# Stepwise mutation of a minibinder against a DUF2383 domain-containing protein

The target is a DUF2383 domain-containing protein from Oscillospiraceae.

Target sequence: MPEENTEILDEICKVCSMGQEAVNLLLPKVHDDQMRTQLFSQRKTYEQTGYKARQMLEENGEEPKNETGPMKKAMLWSGVQMNTLADSSAEHIAEMMVQGTGMGIISLQQCLNDMPKSSSNARTLAENLIRKEEQTIEQLKGML

Starting binder: MKLKDLFLYAYSTAFIVDDEDDIRDGFRESADVLKDYIKEVGDKDPEAVKRAKDILRFLERVLKN

Predicted starting complex, target first:
Amino acid sequence: MPEENTEILDEICKVCSMGQEAVNLLLPKVHDDQMRTQLFSQRKTYEQTGYKARQMLEENGEEPKNETGPMKKAMLWSGVQMNTLADSSAEHIAEMMVQGTGMGIISLQQCLNDMPKSSSNARTLAENLIRKEEQTIEQLKGML
Amino acid sequence: MKLKDLFLYAYSTAFIVDDEDDIRDGFRESADVLKDYIKEVGDKDPEAVKRAKDILRFLERVLKN
């Protein structure tokens, strides 16, 4: 498999890992049923997509290289805690998730733009994730 | 940098940065912002200050490693 496909799949794993961590950190702070359902749905998307990207890497004898390590988890934990010190409303949590989801979209799209020779399977998985994240942002916008 | 910006800052730092020293700089910046928050809020919201001090203690522990 070309190096570009590996890079796209690694980026998908990173976006999904960070997204799962962010949702897991925010769920205990959510008391609104609609926001909780949204976060469950977003986490499921990251779990399913990340699993598929890992499978595709493993089929080529590779492993994800950009999983979220302890230092990065601690950084995200502290950011969540500090940002929710005074305001843990559903509206504020939606804003936080718009920021994180948007960053994932930017990273995936930049990766696709930088790797025009990548194959259809890796690109399709990234494009599908981008579309789901765009849908997620539209839903979150309604909750701001 | 304000407290409300720290999630995006933490997310982008954890997402983009691989150098441990650069990640530690992120913890230092976060600790500084939190110290300013504690001073600004003071007696106005003792429970928020208590939670902020707990977070600061965590950050300082990470930085001592």
């Amino acid at each position: 498999m070309p190096e570009e496909n590996t890079e796209i799949l690694d980026e998908i794993c990173k976006v999904c890992s960070m997204g799962q961590e962010a949702v897991n950190l925010l769920l205990p702070k959510v008391h609104d049923d609609q926001m909780r359902t949204q976060l469950f749905s977003q986490r499921k998307t990251y779990e399913q997509t990340g699993y598929k990207a890992r499978q595709m890497l493993e089929e080529n004898g590779e492993e994800p290289k950009n999983e979220t390590g302890p230092m990065k988890k601690a950084m995200l934990w502290s950011g969540v805690q500090m940002n929710t010190l005074a305001d843990s409303s559903a509206e504020h949590i939606a804003e936080m998730m718009v920021q994180g989801t948007g960053m994932g979209i930017i990273s995936l799209q930049q990766c696709l733009n930088d790797m025009p020779k990548s194959s259809s399977n890796a690109r399709t998985l990234a494009e599908n994730l981008i579309r789901k994240e765009e849908q997620t942002i539209e839903q979150l916008k309604g909750m701001l | 940098m304000k407290l409300k910006d720290l999630f995006l800052y933490a997310y982008s730092t954890a997402f983009i940065v691989d150098d441990e020293d650069d990640i530690r700089d992120g913890f230092r910046e976060s600790a500084d912002v939190l110290k300013d928050y504690i001073k600004e809020v003071g007696d106005k919201d003792p429970e928020a200050v208590k939670r902020a001090k707990d977070i600061l203690r965590f950050l300082e522990r990470v930085l001592k490693n």

All structures and effects described here are computational predictions, and no binding was measured.

## 1. Positions 8 and 34

The starting binder is the first baseline, the design to beat. This step mutates L to E at position 8 and L to F at position 34. In helix 1, L8 contacts target Q99 and M103; in helix 2, L34 contacts target M82. The predicted hold on the target is looser, so the baseline stays.

E8 only grazes its two partners, while F34 reaches target M82 and L85. Binder R51 loses its hydrogen bond to the target L85 backbone. Charge near a methionine or crowding by the ring could be responsible.

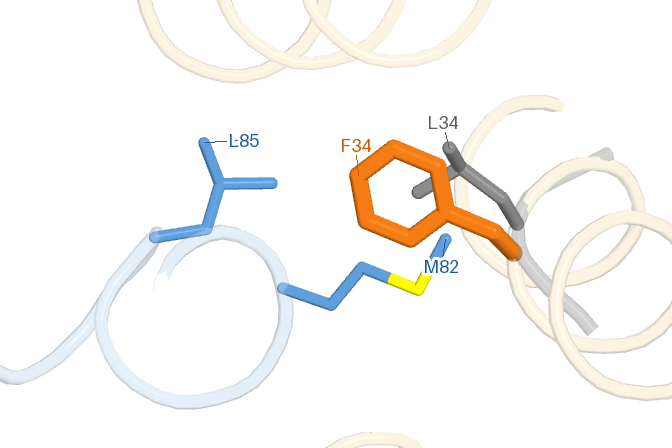
L to F at position 34 beside target M82 and L85, with the old side chain gray, the new one orange and target residues blue. The close-ups each come from a single predicted structure, whose polar contacts are dashed; the text counts only contacts that most of the models share.

## 2. Position 27

The mutation is F to Y at position 27, where the helix 2 ring lies against target M71, A74 and M75. The variant is predicted to reduce affinity and is dropped.

Y27 keeps those contacts and hydrogen-bonds to the backbone of target M71 and M75. These bonds may not repay the cost of fitting a larger, more polar ring into a nonpolar site.

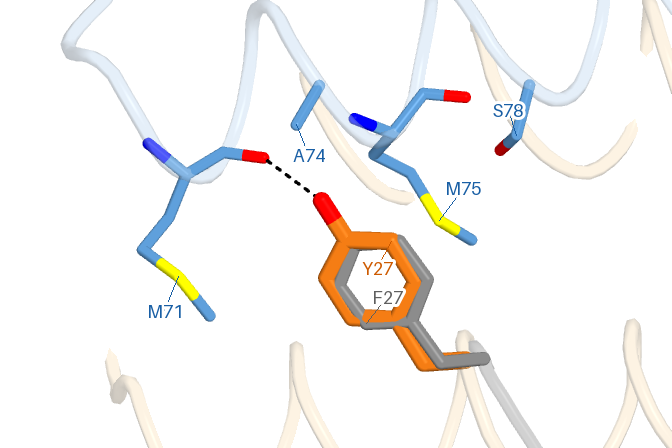
F to Y at position 27, with target M71, A74, M75 and S78.

## 3. Positions 5 and 62

This step combines D to R at position 5 with V to I at position 62. D5 in helix 1 grazes target N83, and V62 in helix 3 contacts target M71. The computed effect is unfavorable for binding, and neither mutation is kept.

Both new residues have the same partners as before. Binder L3 gains a backbone hydrogen bond to target N83, while binder F7 loses target L76. The contacts do not single out a cause.

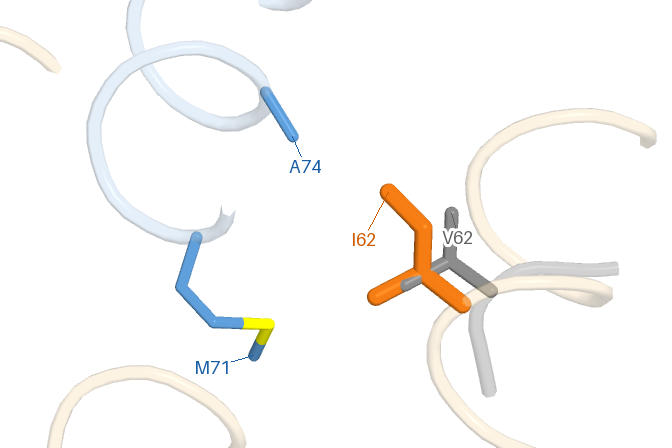
V to I at position 62, with target M71 and A74.

## 4. Position 51

The mutation is R to Y at position 51, whose helix 3 arginine hydrogen-bonds to the target L85 backbone. Once it is made, the binder is expected to grip more loosely, so R51 stays.

Y51 rests on target L85 and hydrogen-bonds to target K29 and Q81, while binder I23 loses target M71. The new bonds apparently do not make up for what arginine supplied.

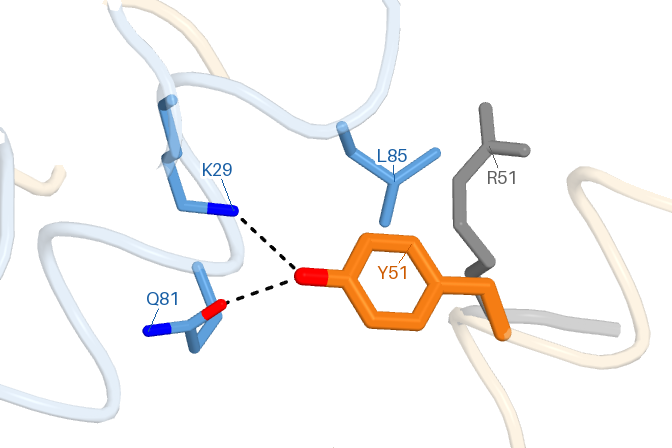
R to Y at position 51, with target K29, Q81 and L85.

## 5. Position 14

The mutation is A to F at position 14, late in helix 1. A14 contacts target M18 and K72 and makes a backbone hydrogen bond with the latter. The binder shows a predicted loss in affinity, and the baseline stands.

F14 adds target T68 but lacks that hydrogen bond. Binder Y11 loses target L76, and binder S12 loses target M103, suggesting that the added bulk disturbs how helix 1 sits.

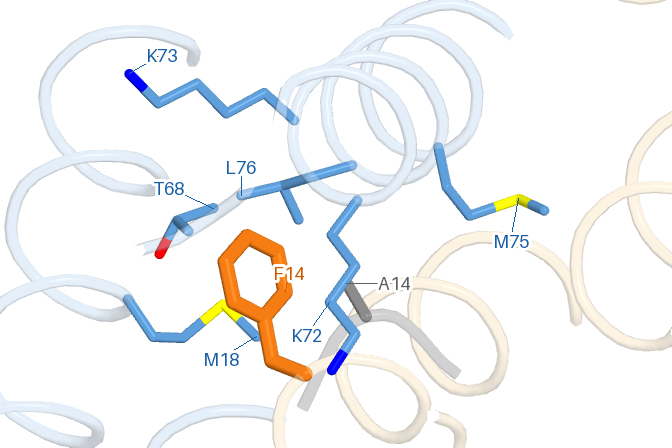
A to F at position 14, with target M18, T68, K72, M75 and L76.

## 6. Positions 27 and 58

This step pairs F to W at position 27 with F to M at position 58. F27 contacts target M71, A74 and M75, and F58 in helix 3 contacts target A74 and W77. The modelled interface is far worse than the baseline's, and the pair is discarded.

W27 keeps its partners, M58 retains only target W77, and binder V62 loses target M71. An oversized ring at 27, a missing ring at 58, or both may spoil the fit.

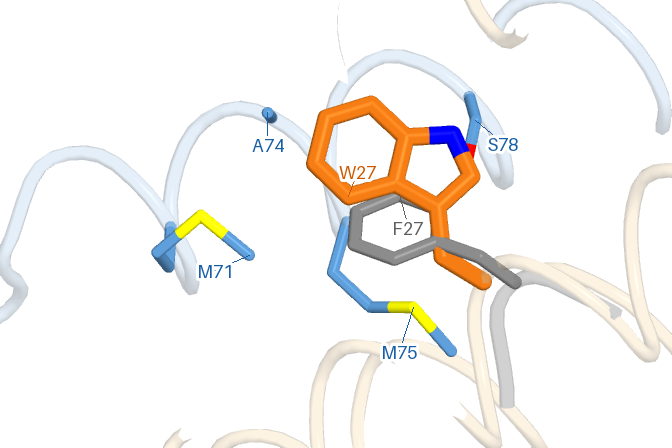
F to W at position 27, with target M71, A74, M75 and S78.

## 7. Position 14

The mutation is A to L at position 14, replacing the methyl group beside target M18 and K72. The predicted hold is looser, so alanine remains.

L14 preserves the backbone hydrogen bond and adds target M75 and L76. The contacts alone do not explain the loss, though the site may be too tight for leucine.

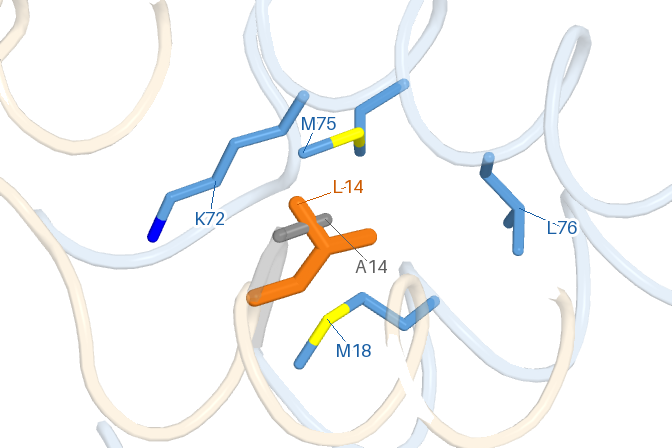
A to L at position 14, with target M18, K72, M75 and L76.

## 8. Position 14

The mutation is A to Y at position 14, again where alanine meets target M18 and K72. This variant is computed to reduce affinity and is not retained.

Y14 keeps the backbone hydrogen bond, reaches target K14 and hydrogen-bonds to target T68. Binder Y11 and S12 lose the same contacts as with phenylalanine. All three larger residues fare worse, which points to a size limit.

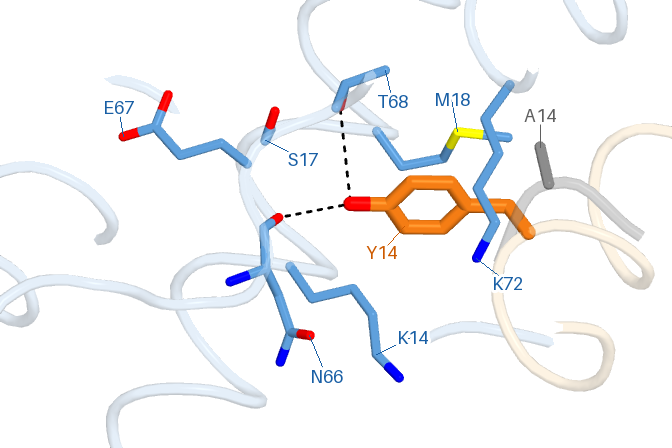
A to Y at position 14, with target K14, M18, T68 and K72 among the residues drawn.

## 9. Position 3

The mutation is L to F at position 3, where helix 1 meets target M82 and L85. The predicted effect is unfavorable for binding, and L3 stays.

F3 keeps both partners and adds a backbone hydrogen bond to target N83. No lost contact accounts for the result; a flat ring may simply fit less well.

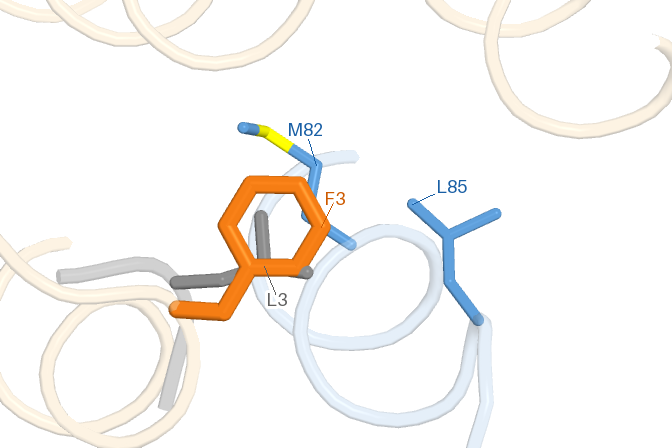
L to F at position 3, with target M82 and L85.

## 10. Position 37

The mutation is Y to L at position 37, a helix 2 residue resting on target L85. With it, the binder is expected to grip more loosely, so the baseline is unchanged.

L37 hardly reaches target L85. The shorter side chain probably leaves exposed a nonpolar surface that the ring covered.

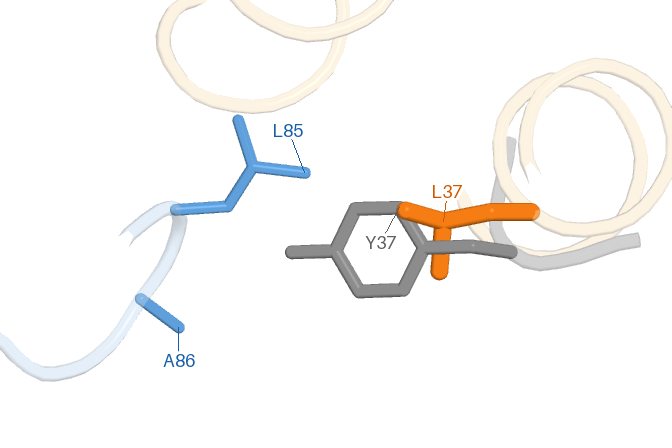
Y to L at position 37, with target L85 and A86.

## 11. Position 15

The mutation is F to L at position 15, at the end of helix 1. F15 contacts target K14, V15, M18, M103 and S107, with a backbone hydrogen bond to the first. The binder shows a predicted gain in affinity and becomes the baseline.

L15 gives up only target S107. Binder Y11 now reaches target A22, and binder I55 reaches target W77. A smaller hydrophobic residue may let the helix settle more snugly.

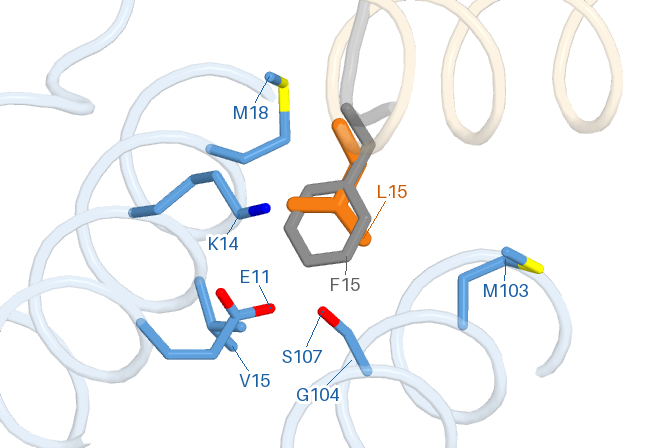
F to L at position 15, with target K14, V15, M18, M103 and S107 among the residues drawn.

## 12. Position 59

The mutation is L to I at position 59, where helix 3 touches target M82. The modelled interface is better than the baseline's, and the mutation is carried forward.

I59 contacts target S78 as well as M82. Isoleucine branches nearer the backbone, which plausibly fills this space better at the same size.

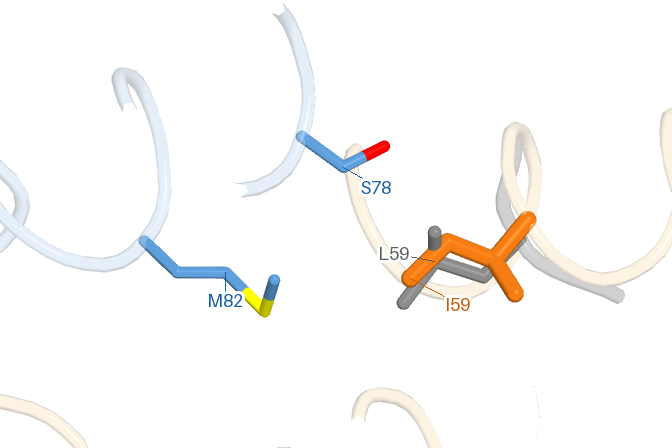
L to I at position 59, with target S78 and M82.

## 13. Positions 6 and 30

This step combines L to G at position 6, in helix 1, with S to M at position 30, in helix 2. Both original residues contact target M82. The predicted hold is tighter, and both mutations join the baseline.

M30 spans target M75, S78 and M82. Binder G6 and F7 make backbone hydrogen bonds to target N83, and the F7 backbone also bonds to that of target G79. Methionine may fill space vacated by leucine while glycine allows a closer approach, but neither mutation is tested alone.

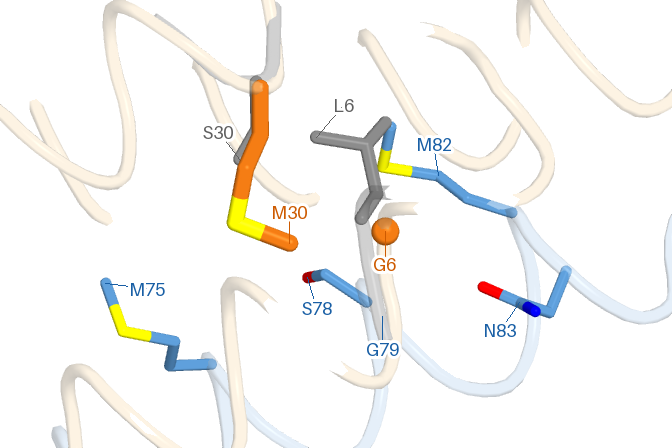
S to M at position 30 and L to G at position 6, with target M75, S78, G79, M82 and N83.

## 14. Position 6

The mutation is G to R at position 6, whose backbone hydrogen-bonds to target N83. The variant is predicted to reduce affinity, so glycine stays.

The binder shifts on the target, and R6 finds no stable partner. Binder K4 trades its bond to target N83 for a salt bridge with target E95, and binder L3 loses target M82 and L85. A long, charged side chain probably cannot fit the baseline arrangement.

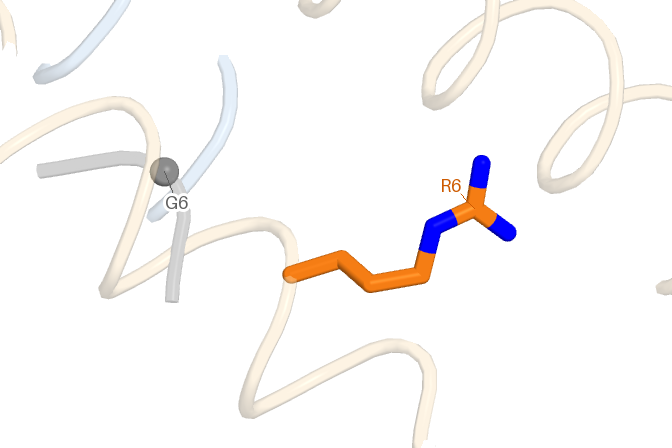
G to R at position 6, with the old binder laid onto the new pose and no target residue close enough to draw.

## 15. Position 4

The mutation is K to R at position 4, a helix 1 residue with a backbone hydrogen bond to target N83. The computed effect is about neutral for binding, and K4 is retained.

R4 keeps that bond, touches target H92 and forms a salt bridge with target E95. Competition from water may leave such a charge pair with little net benefit.

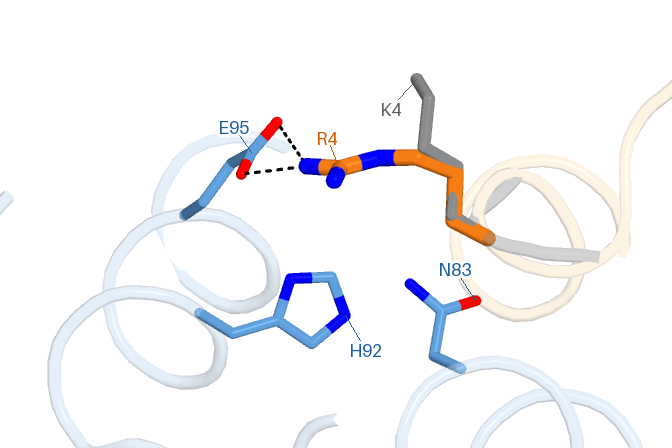
K to R at position 4, with target N83, H92 and E95.

## 16. Positions 12 and 58

This step pairs S to K at position 12 with F to Y at position 58. S12 in helix 1 touches target M103, and F58 contacts target A74 and W77. The binder is expected to grip about as tightly as the baseline, which stays.

Both new residues keep the same partners, and binder I23 and R24 gain target M71. The preserved ring at 58 may help explain why this pair is tolerated.

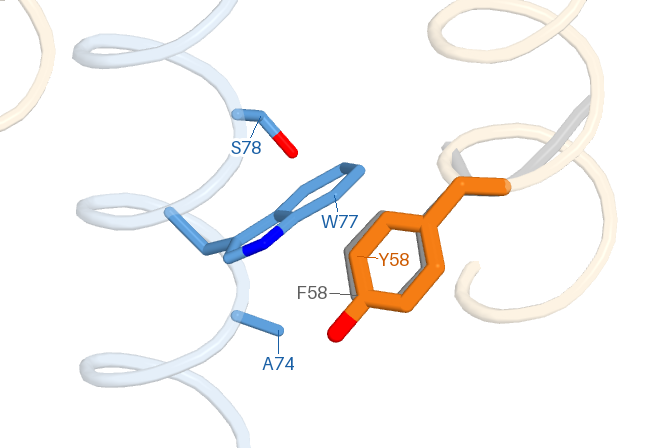
F to Y at position 58, with target A74, W77 and S78.

## 17. Position 13

The mutation is T to S at position 13, where helix 1 contacts target M75 in the baseline. The binder shows a predicted loss in affinity, so T13 remains.

S13 only brushes target M75, and binder M30 loses that contact too. The threonine methyl group likely supports the packing around this methionine.

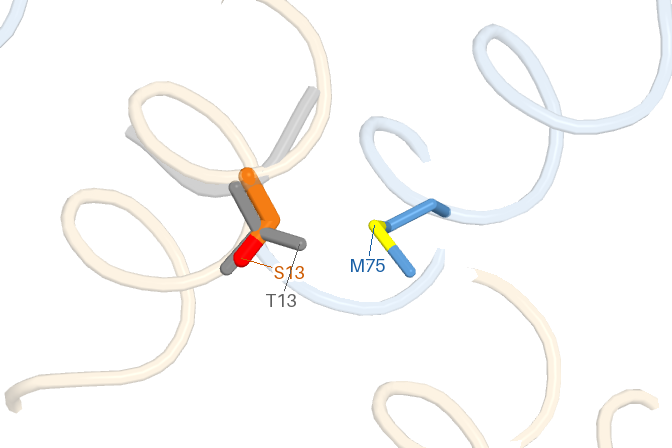
T to S at position 13, with target M75.

## 18. Positions 8 and 55

This step combines L to A at position 8 with I to V at position 55. L8 contacts target Q99 and M103, and I55 in helix 3 contacts target S78, Q81 and M82. The modelled interface is about equal to the baseline's, and neither mutation is adopted.

A8 scarcely touches its partners, and V55 exchanges target M82 for W77. Unless the two effects cancel, the leucine contacts matter little, so their weakening alone probably does not explain step 1.

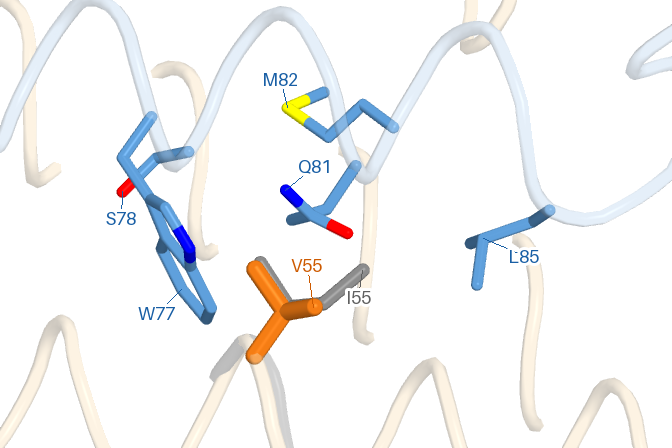
I to V at position 55, with target W77, S78, Q81, M82 and L85.

## Final design and target preferences

The best design comes from step 13 and carries L to G at position 6, F to L at position 15, S to M at position 30 and L to I at position 59. It is predicted to bind far better than the starting binder, with a confidently modelled interface.

Final binder: MKLKDGFLYAYSTALIVDDEDDIRDGFREMADVLKDYIKEVGDKDPEAVKRAKDILRFIERVLKN

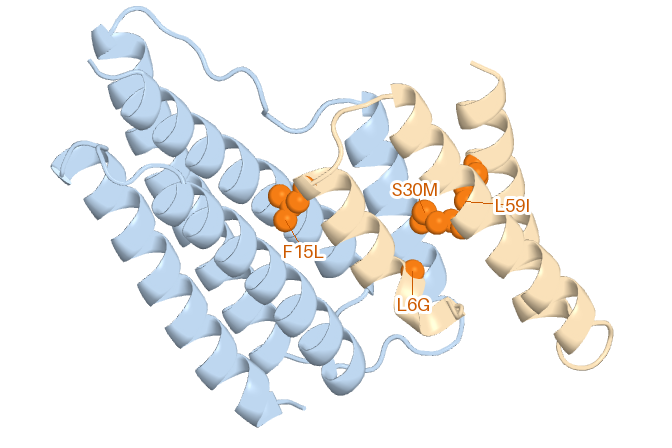
The final complex, with the target pale blue, the binder pale orange and side chains that differ from the start as orange spheres.

The predictions favor closely fitted hydrophobic side chains against this methionine-rich surface. In binder helix 1, F7 and Y11 make broad contacts, including target A22 and L76, though neither is varied here. Leucine suits position 15 beside target M18 and M103, alanine suits 14, and threonine suits 13. Target M71 through L85 is served by binder F27, M30 paired with G6, and I59, with L3 and Y37 covering target L85. A ring at 58 against target W77 appears worth keeping.

The retained polar links include binder backbone bonds to target N83, binder D18's salt bridge with target K72, and binder R51's bond to the target L85 backbone. The predictions disfavor larger residues at binder positions 3, 14 and 27, arginine at 6, tyrosine at 51, and trimming 13 or 37. Extra hydrogen bonds or salt bridges do not by themselves improve predicted binding.